A nanobody against a lysine-rich face of a DUF523 protein

A lysine near the end of a helix is the most distinctive residue of this site on a bacterial DUF523 domain-containing protein. The starting nanobody meets it in several ways, packing against it, hydrogen bonding to its backbone and pairing with its charge. Every structure here is a model, and every effect on binding is a prediction drawn from such models.

Target sequence: MMVLISACLLGIRCRYDNKILKLEPSQKKIINNLIKHEVLIPVCPEQLGGLPTPRSPAKIIKNKVMNEQGIDVTQNFKNGAVQIVKLAKIFKIKTVYLKNSSPSCGKSGITTKNLRKLPVKIYHI

Starting nanobody: QVQLQESGGGLVQAGGSLRLSCAASGSTTGVLFMTWYRQAPGKQREWVATMDIDGDTYYASSVEGRFTLSRDNAKNTVYLQMNSLKPEDTAVYYCNLDLLNGDYWGQGTQVTVSS

A model of the two together, with the target as the first chain:
Amino acid sequence: MMVLISACLLGIRCRYDNKILKLEPSQKKIINNLIKHEVLIPVCPEQLGGLPTPRSPAKIIKNKVMNEQGIDVTQNFKNGAVQIVKLAKIFKIKTVYLKNSSPSCGKSGITTKNLRKLPVKIYHI
Amino acid sequence: QVQLQESGGGLVQAGGSLRLSCAASGSTTGVLFMTWYRQAPGKQREWVATMDIDGDTYYASSVEGRFTLSRDNAKNTVYLQMNSLKPEDTAVYYCNLDLLNGDYWGQGTQVTVSS
């Protein structure tokens, strides 16, 4: 089964600070099981939306995404979410694993919002 | 600036049909998704159906096979054809239009399905 996963959960350097994410033991267990049993498609919605690594960190403020330099990056986040939806369609994805606590992949993130418009199951880890 | 107007709601007996319309005014350039949601009293808003930028359609399992999305580009209108209606389909139905530059909602239209 093909599964989309936040690339940073696999140790890919795509975080805003260009650091490798340090996983909790519960996250490691889930990811190791996925690697063993599934075909993983790693994605970073912020990079797919045209943002570099590293980049200024961003927050969702009302209906916009603003970085710490005061730049509106909402369209980058929305474009990235659209690319994730396109990948889910191409590969007939039914399950997605997203990094929690992120303006793109978190429970309130822009990518999560768009994936909730599809018949996919979303896990935040 | 985009404004959405839903219509076509009403009272119908179980097994009946309704067609909801969502008419958009203003520029709809850059539409990412056209989505129907519904909300029954005392419940959270529930996703019903989506049409994506490529025109592909997706449905919640509770309505798949009974509801059909379609679009009339000349009228700038999206339709939700609802067949084989059940009392559990009773809700206010909301149209949502997601664009790169904004996220727009209609006021909702009431659908009531009596047994």
């Amino acid at each position: 089964m093909m599964v989309l996963i936040s690339a940073c959960l696999l140790g890919i350097r795509c975080r805003y600070d260009n650091k490798i994410l340090k996983l909790e033991p519960s996250q490691k267990k889930i990811i190791n099981n996925l690697i063993k049993h599934e075909v993983l498609i790693p994605v970073c919605p912020e990079q797919l939306g045209g943002l570099p690594t590293p980049r200024s960190p961003a927050k969702i403020i009302k209906n916009k995404v603003m970085n710490e330099q005061g730049i509106d990056v909402t369209q980058n986040f929305k474009n990235g979410a659209v690319q994730i939806v396109k990948l889910a369609k191409i590969f007939k994805i039914k399950t997605v694993y997203l990094k929690n606590s992120s303006p793109s992949c978190g429970k309130s993130g822009i990518t999560t919002k768009n994936l909730r418009k599809l018949p996919v199951k979303i896990y935040h880890i | 600036q985009v404004q959405l107007q839903e219509s076509g709601g009403g009272l119908v007996q179980a097994g009946g049909s309704l067609r909801l319309s969502c008419a958009a005014s203003g520029s709809t350039t850059g539409v990412l998704f056209m989505t129907w949601y519904r909300q029954a009293p005392g419940k959270q808003r529930e996703w019903v159906a989506t049409m994506d930028i490529d025109g592909d359609t997706y449905y919640a399992s509770s309505v798949e096979g009974r509801f059909t999305l379609s679009r009339d580009n000349a009228k700038n209108t999206v339709y939700l054809q609802m067949n084989s209606l059940k009392p559990e389909d009773t809700a206010v139905y909301y149209c949502n239009l997601d664009l790169l530059n904004g996220d727009y909602w209609g006021q909702g239209t009431q659908v009531t399905v009596s047994s």

Numbering runs sequentially along each chain, without an antibody scheme. That lysine is the target's K117, and it shares a mostly helical face with K78, K89 and K113, the valines V82 and V85, and the loop residues L118 and P119. Each mutant carries a single mutation in the nanobody and is compared with the incumbent, the best design up to that point.

The first mutant, D to Q at position 98 in CDR3, is strongly disfavored by the calculation. The aspartate forms salt bridges with the target's K78 and K117, whereas the glutamine mutant has no reliable placement. An amide can accept hydrogen bonds but cannot offset the lysines' charge, which is probably what is missing.

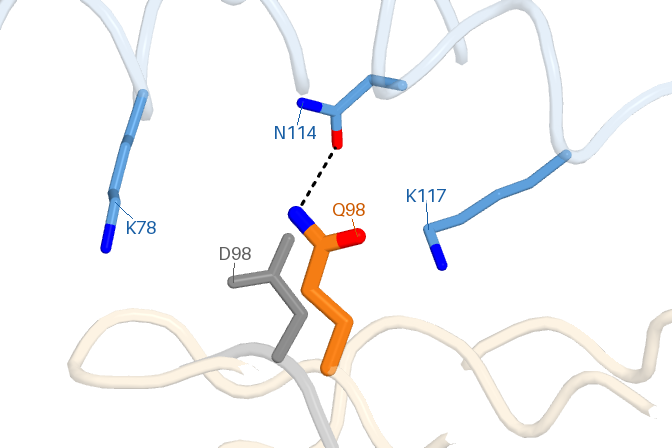
D to Q at position 98 beside K78, N114 and K117, with the old side chain gray, the new one orange and target residues blue. The close-ups each come from a single predicted structure, whose polar contacts are dashed; the text goes by what most predictions agree on, which may be fewer bonds.

With N to Y at position 96, also in CDR3, the modelled interface deteriorates sharply. The asparagine only grazes the target's K117, and with tyrosine the complex cannot be modelled with confidence. So little contact is at stake that crowding by the ring is a plausible, though unproven, cause.

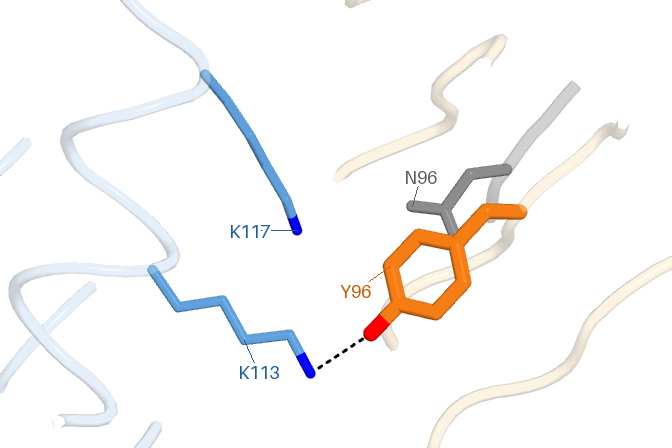
N to Y at position 96, with the target's K113 and K117.

G to L at position 102 is heavily disfavored. This CDR3 glycine lies just within reach of the target's K78, and the leucine mutant finds no dependable binding mode. The loop may need the compactness or backbone freedom of glycine.

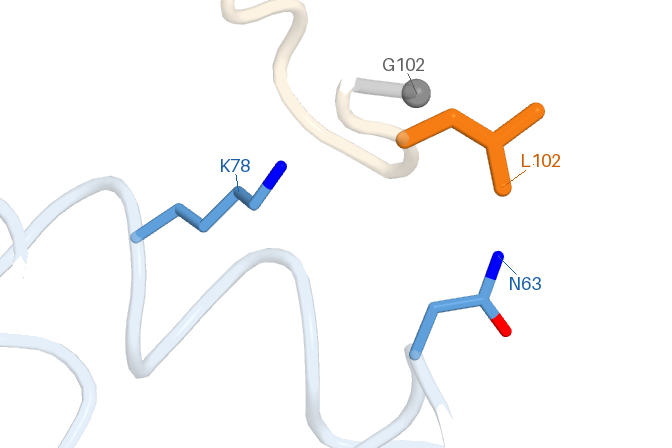
G to L at position 102, with the target's N63 and K78.

For I to F at position 53 in CDR2, the modelled interface improves greatly. Isoleucine makes no lasting contact, but phenylalanine lies against the target's V82, V85 and K86. The valines and the hydrocarbon stem of the lysine offer a nonpolar surface that the longer, flat side chain seems able to cover. The nanobody's G102 also gains a backbone hydrogen bond to K78. This mutant becomes the incumbent.

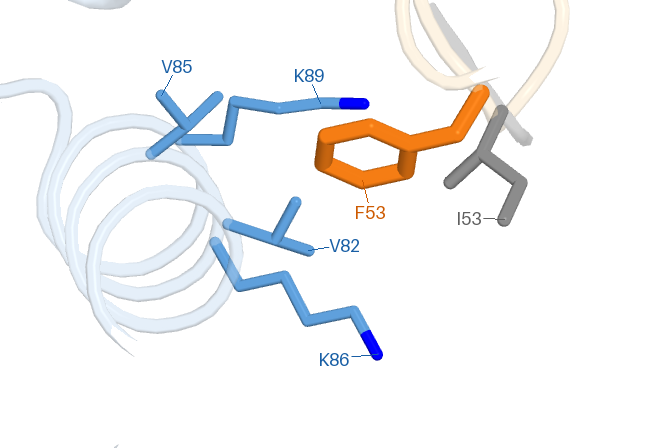
I to F at position 53, with the target's V82, V85, K86 and K89.

The calculation strongly disfavors F to Q at position 33 in CDR1. The phenylalanine rests on the target's V85, N114 and K117, and glutamine leaves the nanobody without a credible docking position. A flexible polar chain is presumably a poor substitute for a ring in the middle of the interface.

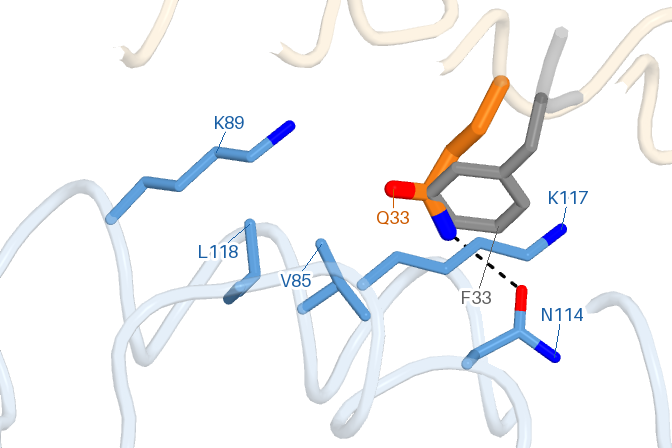
F to Q at position 33, with the target's V85, K89, N114, K117 and L118.

F to E at position 53 makes the modelled interface deteriorate. The glutamate forms a salt bridge with the target's K86 but gives up the ring's packing on V82, V85 and K86, and the nanobody's L32 loses its contact with K78. Even on this positive face, an ion pair apparently does not repay the loss of nonpolar cover.

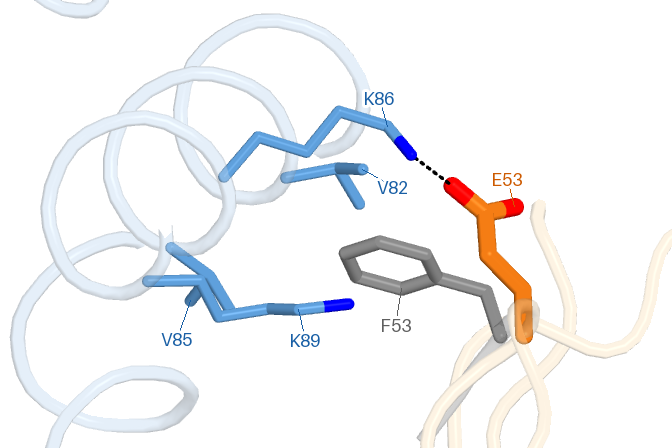
F to E at position 53, with the target's V82, V85, K86 and K89.

D to K at position 56 in CDR2 is disfavored by a wide margin. The aspartate packs against the target's K89 and forms a salt bridge with it, as part of an acidic cluster with the nanobody's D52 and D54. The lysine mutant yields no trustworthy complex, consistent with attraction turning into repulsion.

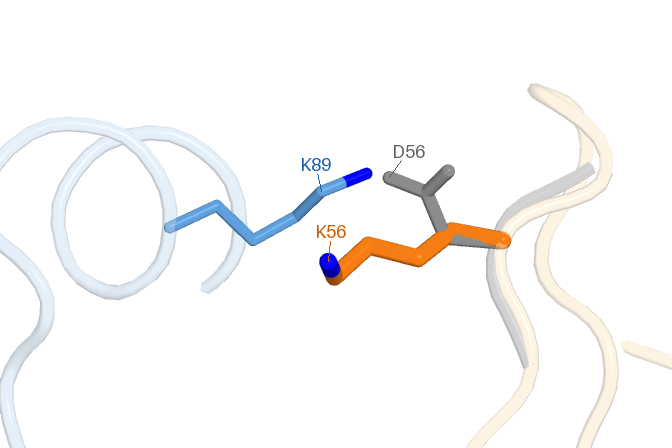
D to K at position 56 beside the target's K89, with the mutant laid onto the earlier design's pose.

Y to N at position 58 in CDR2 leaves the modelled interface about as good as before. Tyrosine packs on the target's L118 and P119, while asparagine only brushes these and K117. The nanobody's L100 gains contact with N79, but F33 leaves V85, and T50 and D98 lose their polar links to K117. The contacts do not explain why these losses cost so little. The incumbent stays.

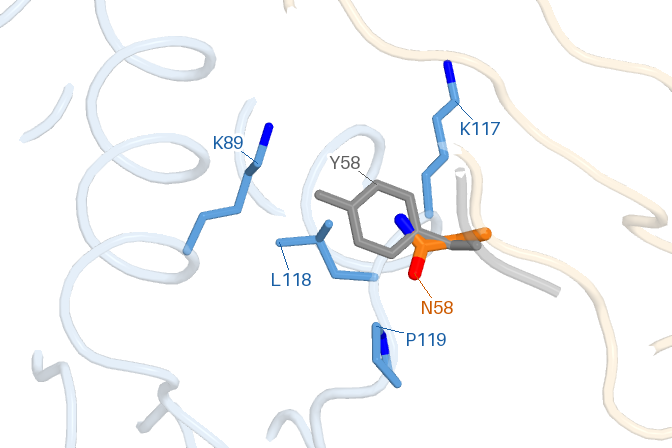
Y to N at position 58, with the target's K89, K117, L118 and P119.

The mutation T to D at position 35 in CDR1 is disfavored by the calculation. Threonine scarcely reaches the target's K117, whereas aspartate packs against it and forms a salt bridge. However, the nanobody's T50 loses its hydrogen bond to the K117 backbone, and F33 loses its packing on V85. A further acid seems to disturb the existing fit around this lysine more than it helps.

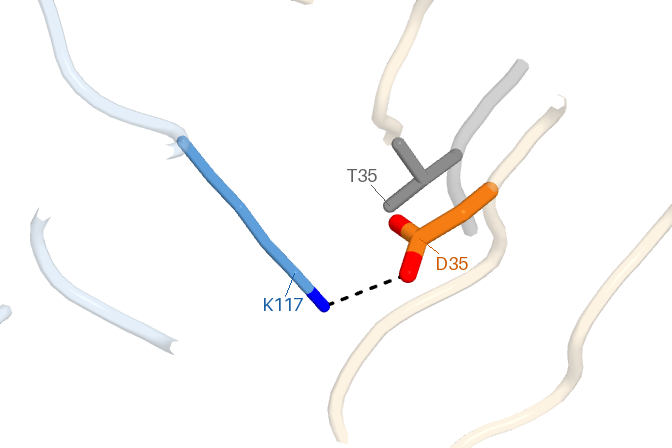
T to D at position 35, with the target's K117.

With Y to W at position 58, the modelled interface improves. Tryptophan keeps the incumbent's packing on the target's L118 and P119 and also reaches K89. Since asparagine is tolerated here, a ring appears optional, but the broad indole probably earns something by spanning the loop and the lysine. This mutant becomes the incumbent, carrying both F53 and W58.

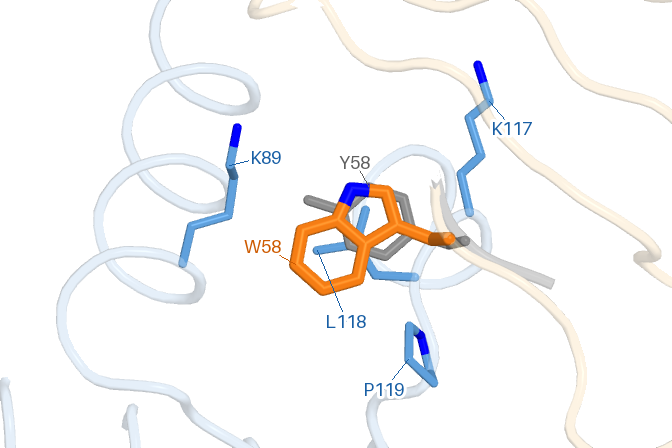
Y to W at position 58, with the target's K89, K117, L118 and P119.

D to T at position 98 brings a steep deterioration of the modelled interface. A hydrogen bond to the target's K117 replaces the salt bridges to K78 and K117. The nanobody's D103 switches its salt bridge from K113 to K78, and L100 packs on K78 as L32 leaves it. As with glutamine, a neutral polar group seems unable to stand in for the charge.

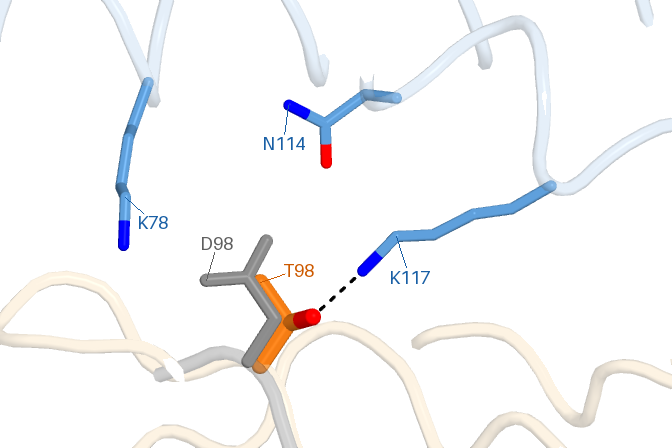
D to T at position 98, with the target's K78, N114 and K117.

The calculation is essentially indifferent to L to S at position 99 in CDR3. Both residues hydrogen bond to the target's K78 through their own backbone, which likely explains why the side chain matters little. The nanobody's G102 loses its bond to K78 at no evident cost, and the mutation is not kept.

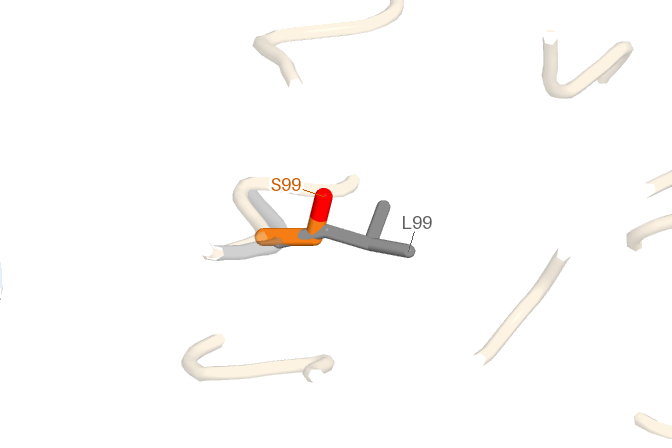
L to S at position 99, with no target residue close enough to be drawn.

F to H at position 53 is strongly disfavored. Histidine holds no steady contact where phenylalanine covers the target's V82, V85 and K86. The nanobody's F33 picks up V82, while G102 loses its hydrogen bond to K78. Aromaticity alone appears insufficient, and taken with isoleucine and glutamate, this suggests that the patch needs both reach and nonpolar character.

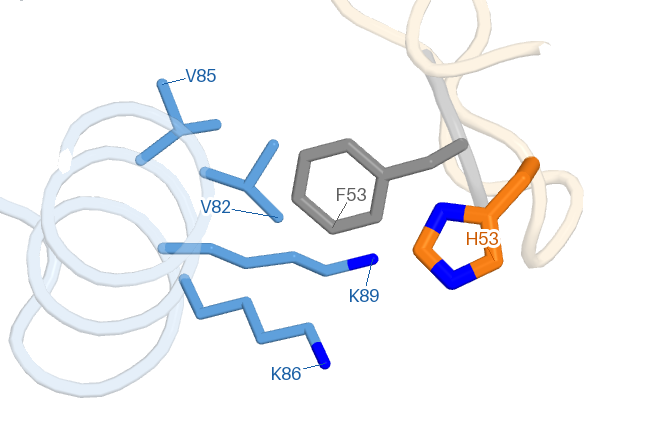
F to H at position 53, with the target's V82, V85, K86 and K89.

After G to N at position 30 in CDR1, the modelled interface is practically unchanged. Neither residue makes a persistent contact with the target, so the amide has no evident partner. The incumbent keeps its glycine.

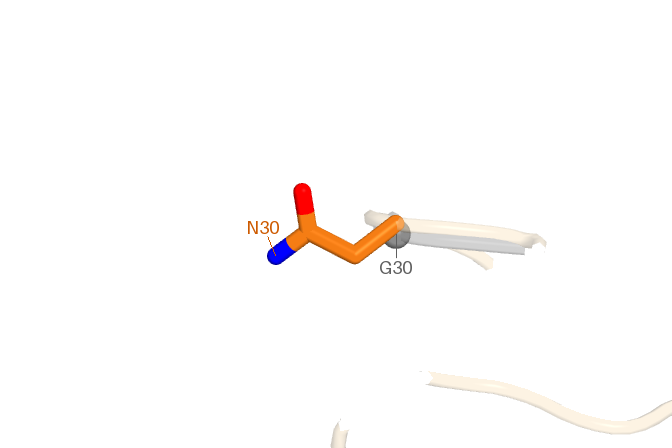
G to N at position 30, with no target residue near enough to show.

D to Q at position 54 in CDR2 is heavily disfavored by the calculation. The aspartate forms a salt bridge with the target's K89, and without it no convincing placement emerges, although the nanobody's D52 and D56 remain. The acids of this cluster may therefore not be redundant, though glutamine's extra length could also disturb the loop.

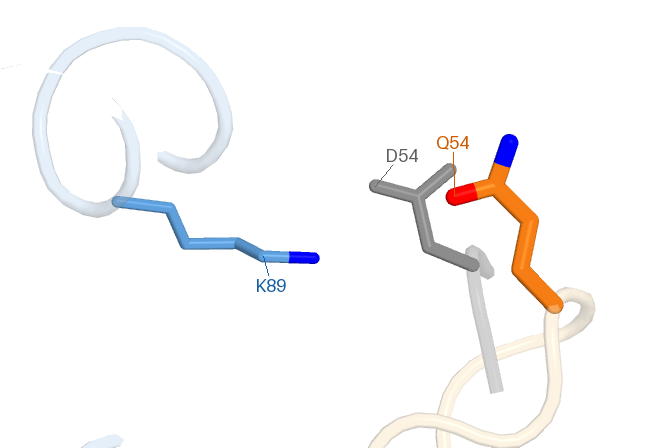
D to Q at position 54 beside the target's K89, with the mutant superposed on the earlier design's pose.

The modelled interface deteriorates severely with G to I at position 102. The glycine's backbone hydrogen bond to the target's K78 disappears, isoleucine packs on the target's N63 instead, and the nanobody's L100 moves against K78. Together with the leucine mutant, this suggests that a bulky side chain here is incompatible with the preferred arrangement of CDR3.

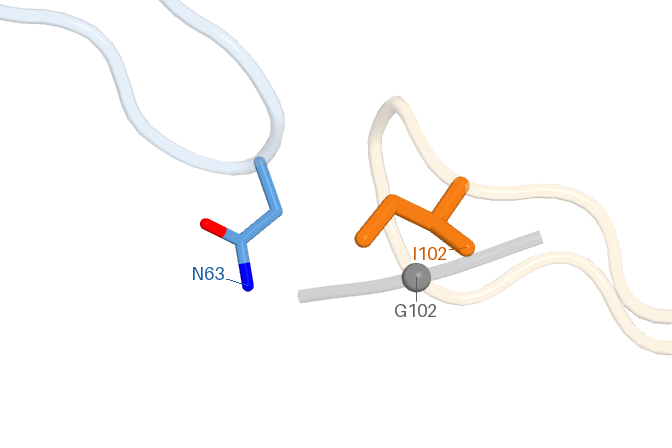
G to I at position 102 beside the target's N63, with the old binder laid onto the new pose.

T to L at position 57 in CDR2 is neither favored nor disfavored to any clear degree. Although both its neighbors touch the target, this position makes no stable contact with either side chain, and the mutation is not carried forward.

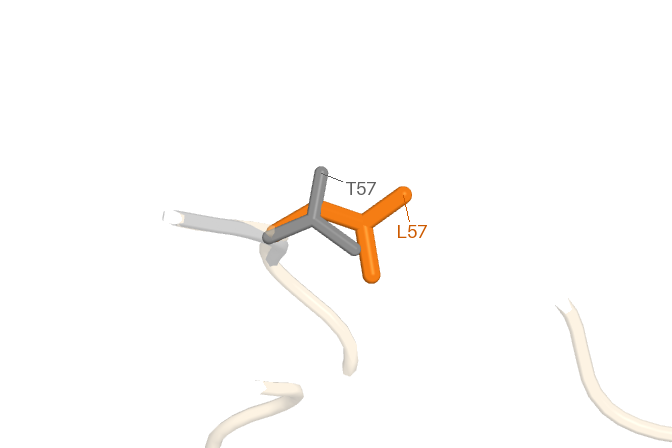
T to L at position 57, with no target residue within drawing range.

The best design overall combines I to F at position 53 with Y to W at position 58. It is greatly favored over the starting nanobody by the calculation, and its interface is predicted with confidence.

Final nanobody: QVQLQESGGGLVQAGGSLRLSCAASGSTTGVLFMTWYRQAPGKQREWVATMDFDGDTWYASSVEGRFTLSRDNAKNTVYLQMNSLKPEDTAVYYCNLDLLNGDYWGQGTQVTVSS

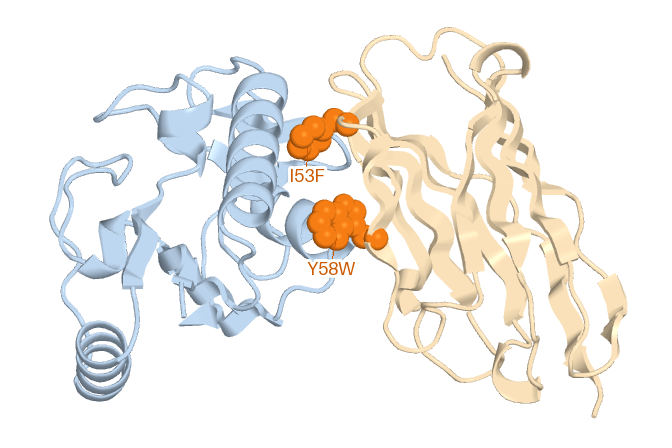
The final complex, with the target pale blue, the nanobody pale orange and the side chains that differ from the start as orange spheres.

The predictions favor a binder that answers this target's lysines with well-placed acids and covers the surface between them with large rings. On the nanobody, D98 pairs with the target's K78 and K117, and D54 and D56 with K89. Phenylalanine suits position 33, against V85, N114 and K117, and position 53, against V82, V85 and K86, while tryptophan is the best residue tried at 58, over K89, L118 and P119. The nanobody's L32, W47, T50, D52 and D103 also make contacts, but are untested.

The models argue against neutralizing or reversing the tested acids, placing polar residues at 33 or 53, and adding bulk at 96 or 102. A new salt bridge is not favored when it displaces existing contacts, as at 35 and 53. Positions 30, 57 and 99 tolerate the substitutions tried, with no predicted gain.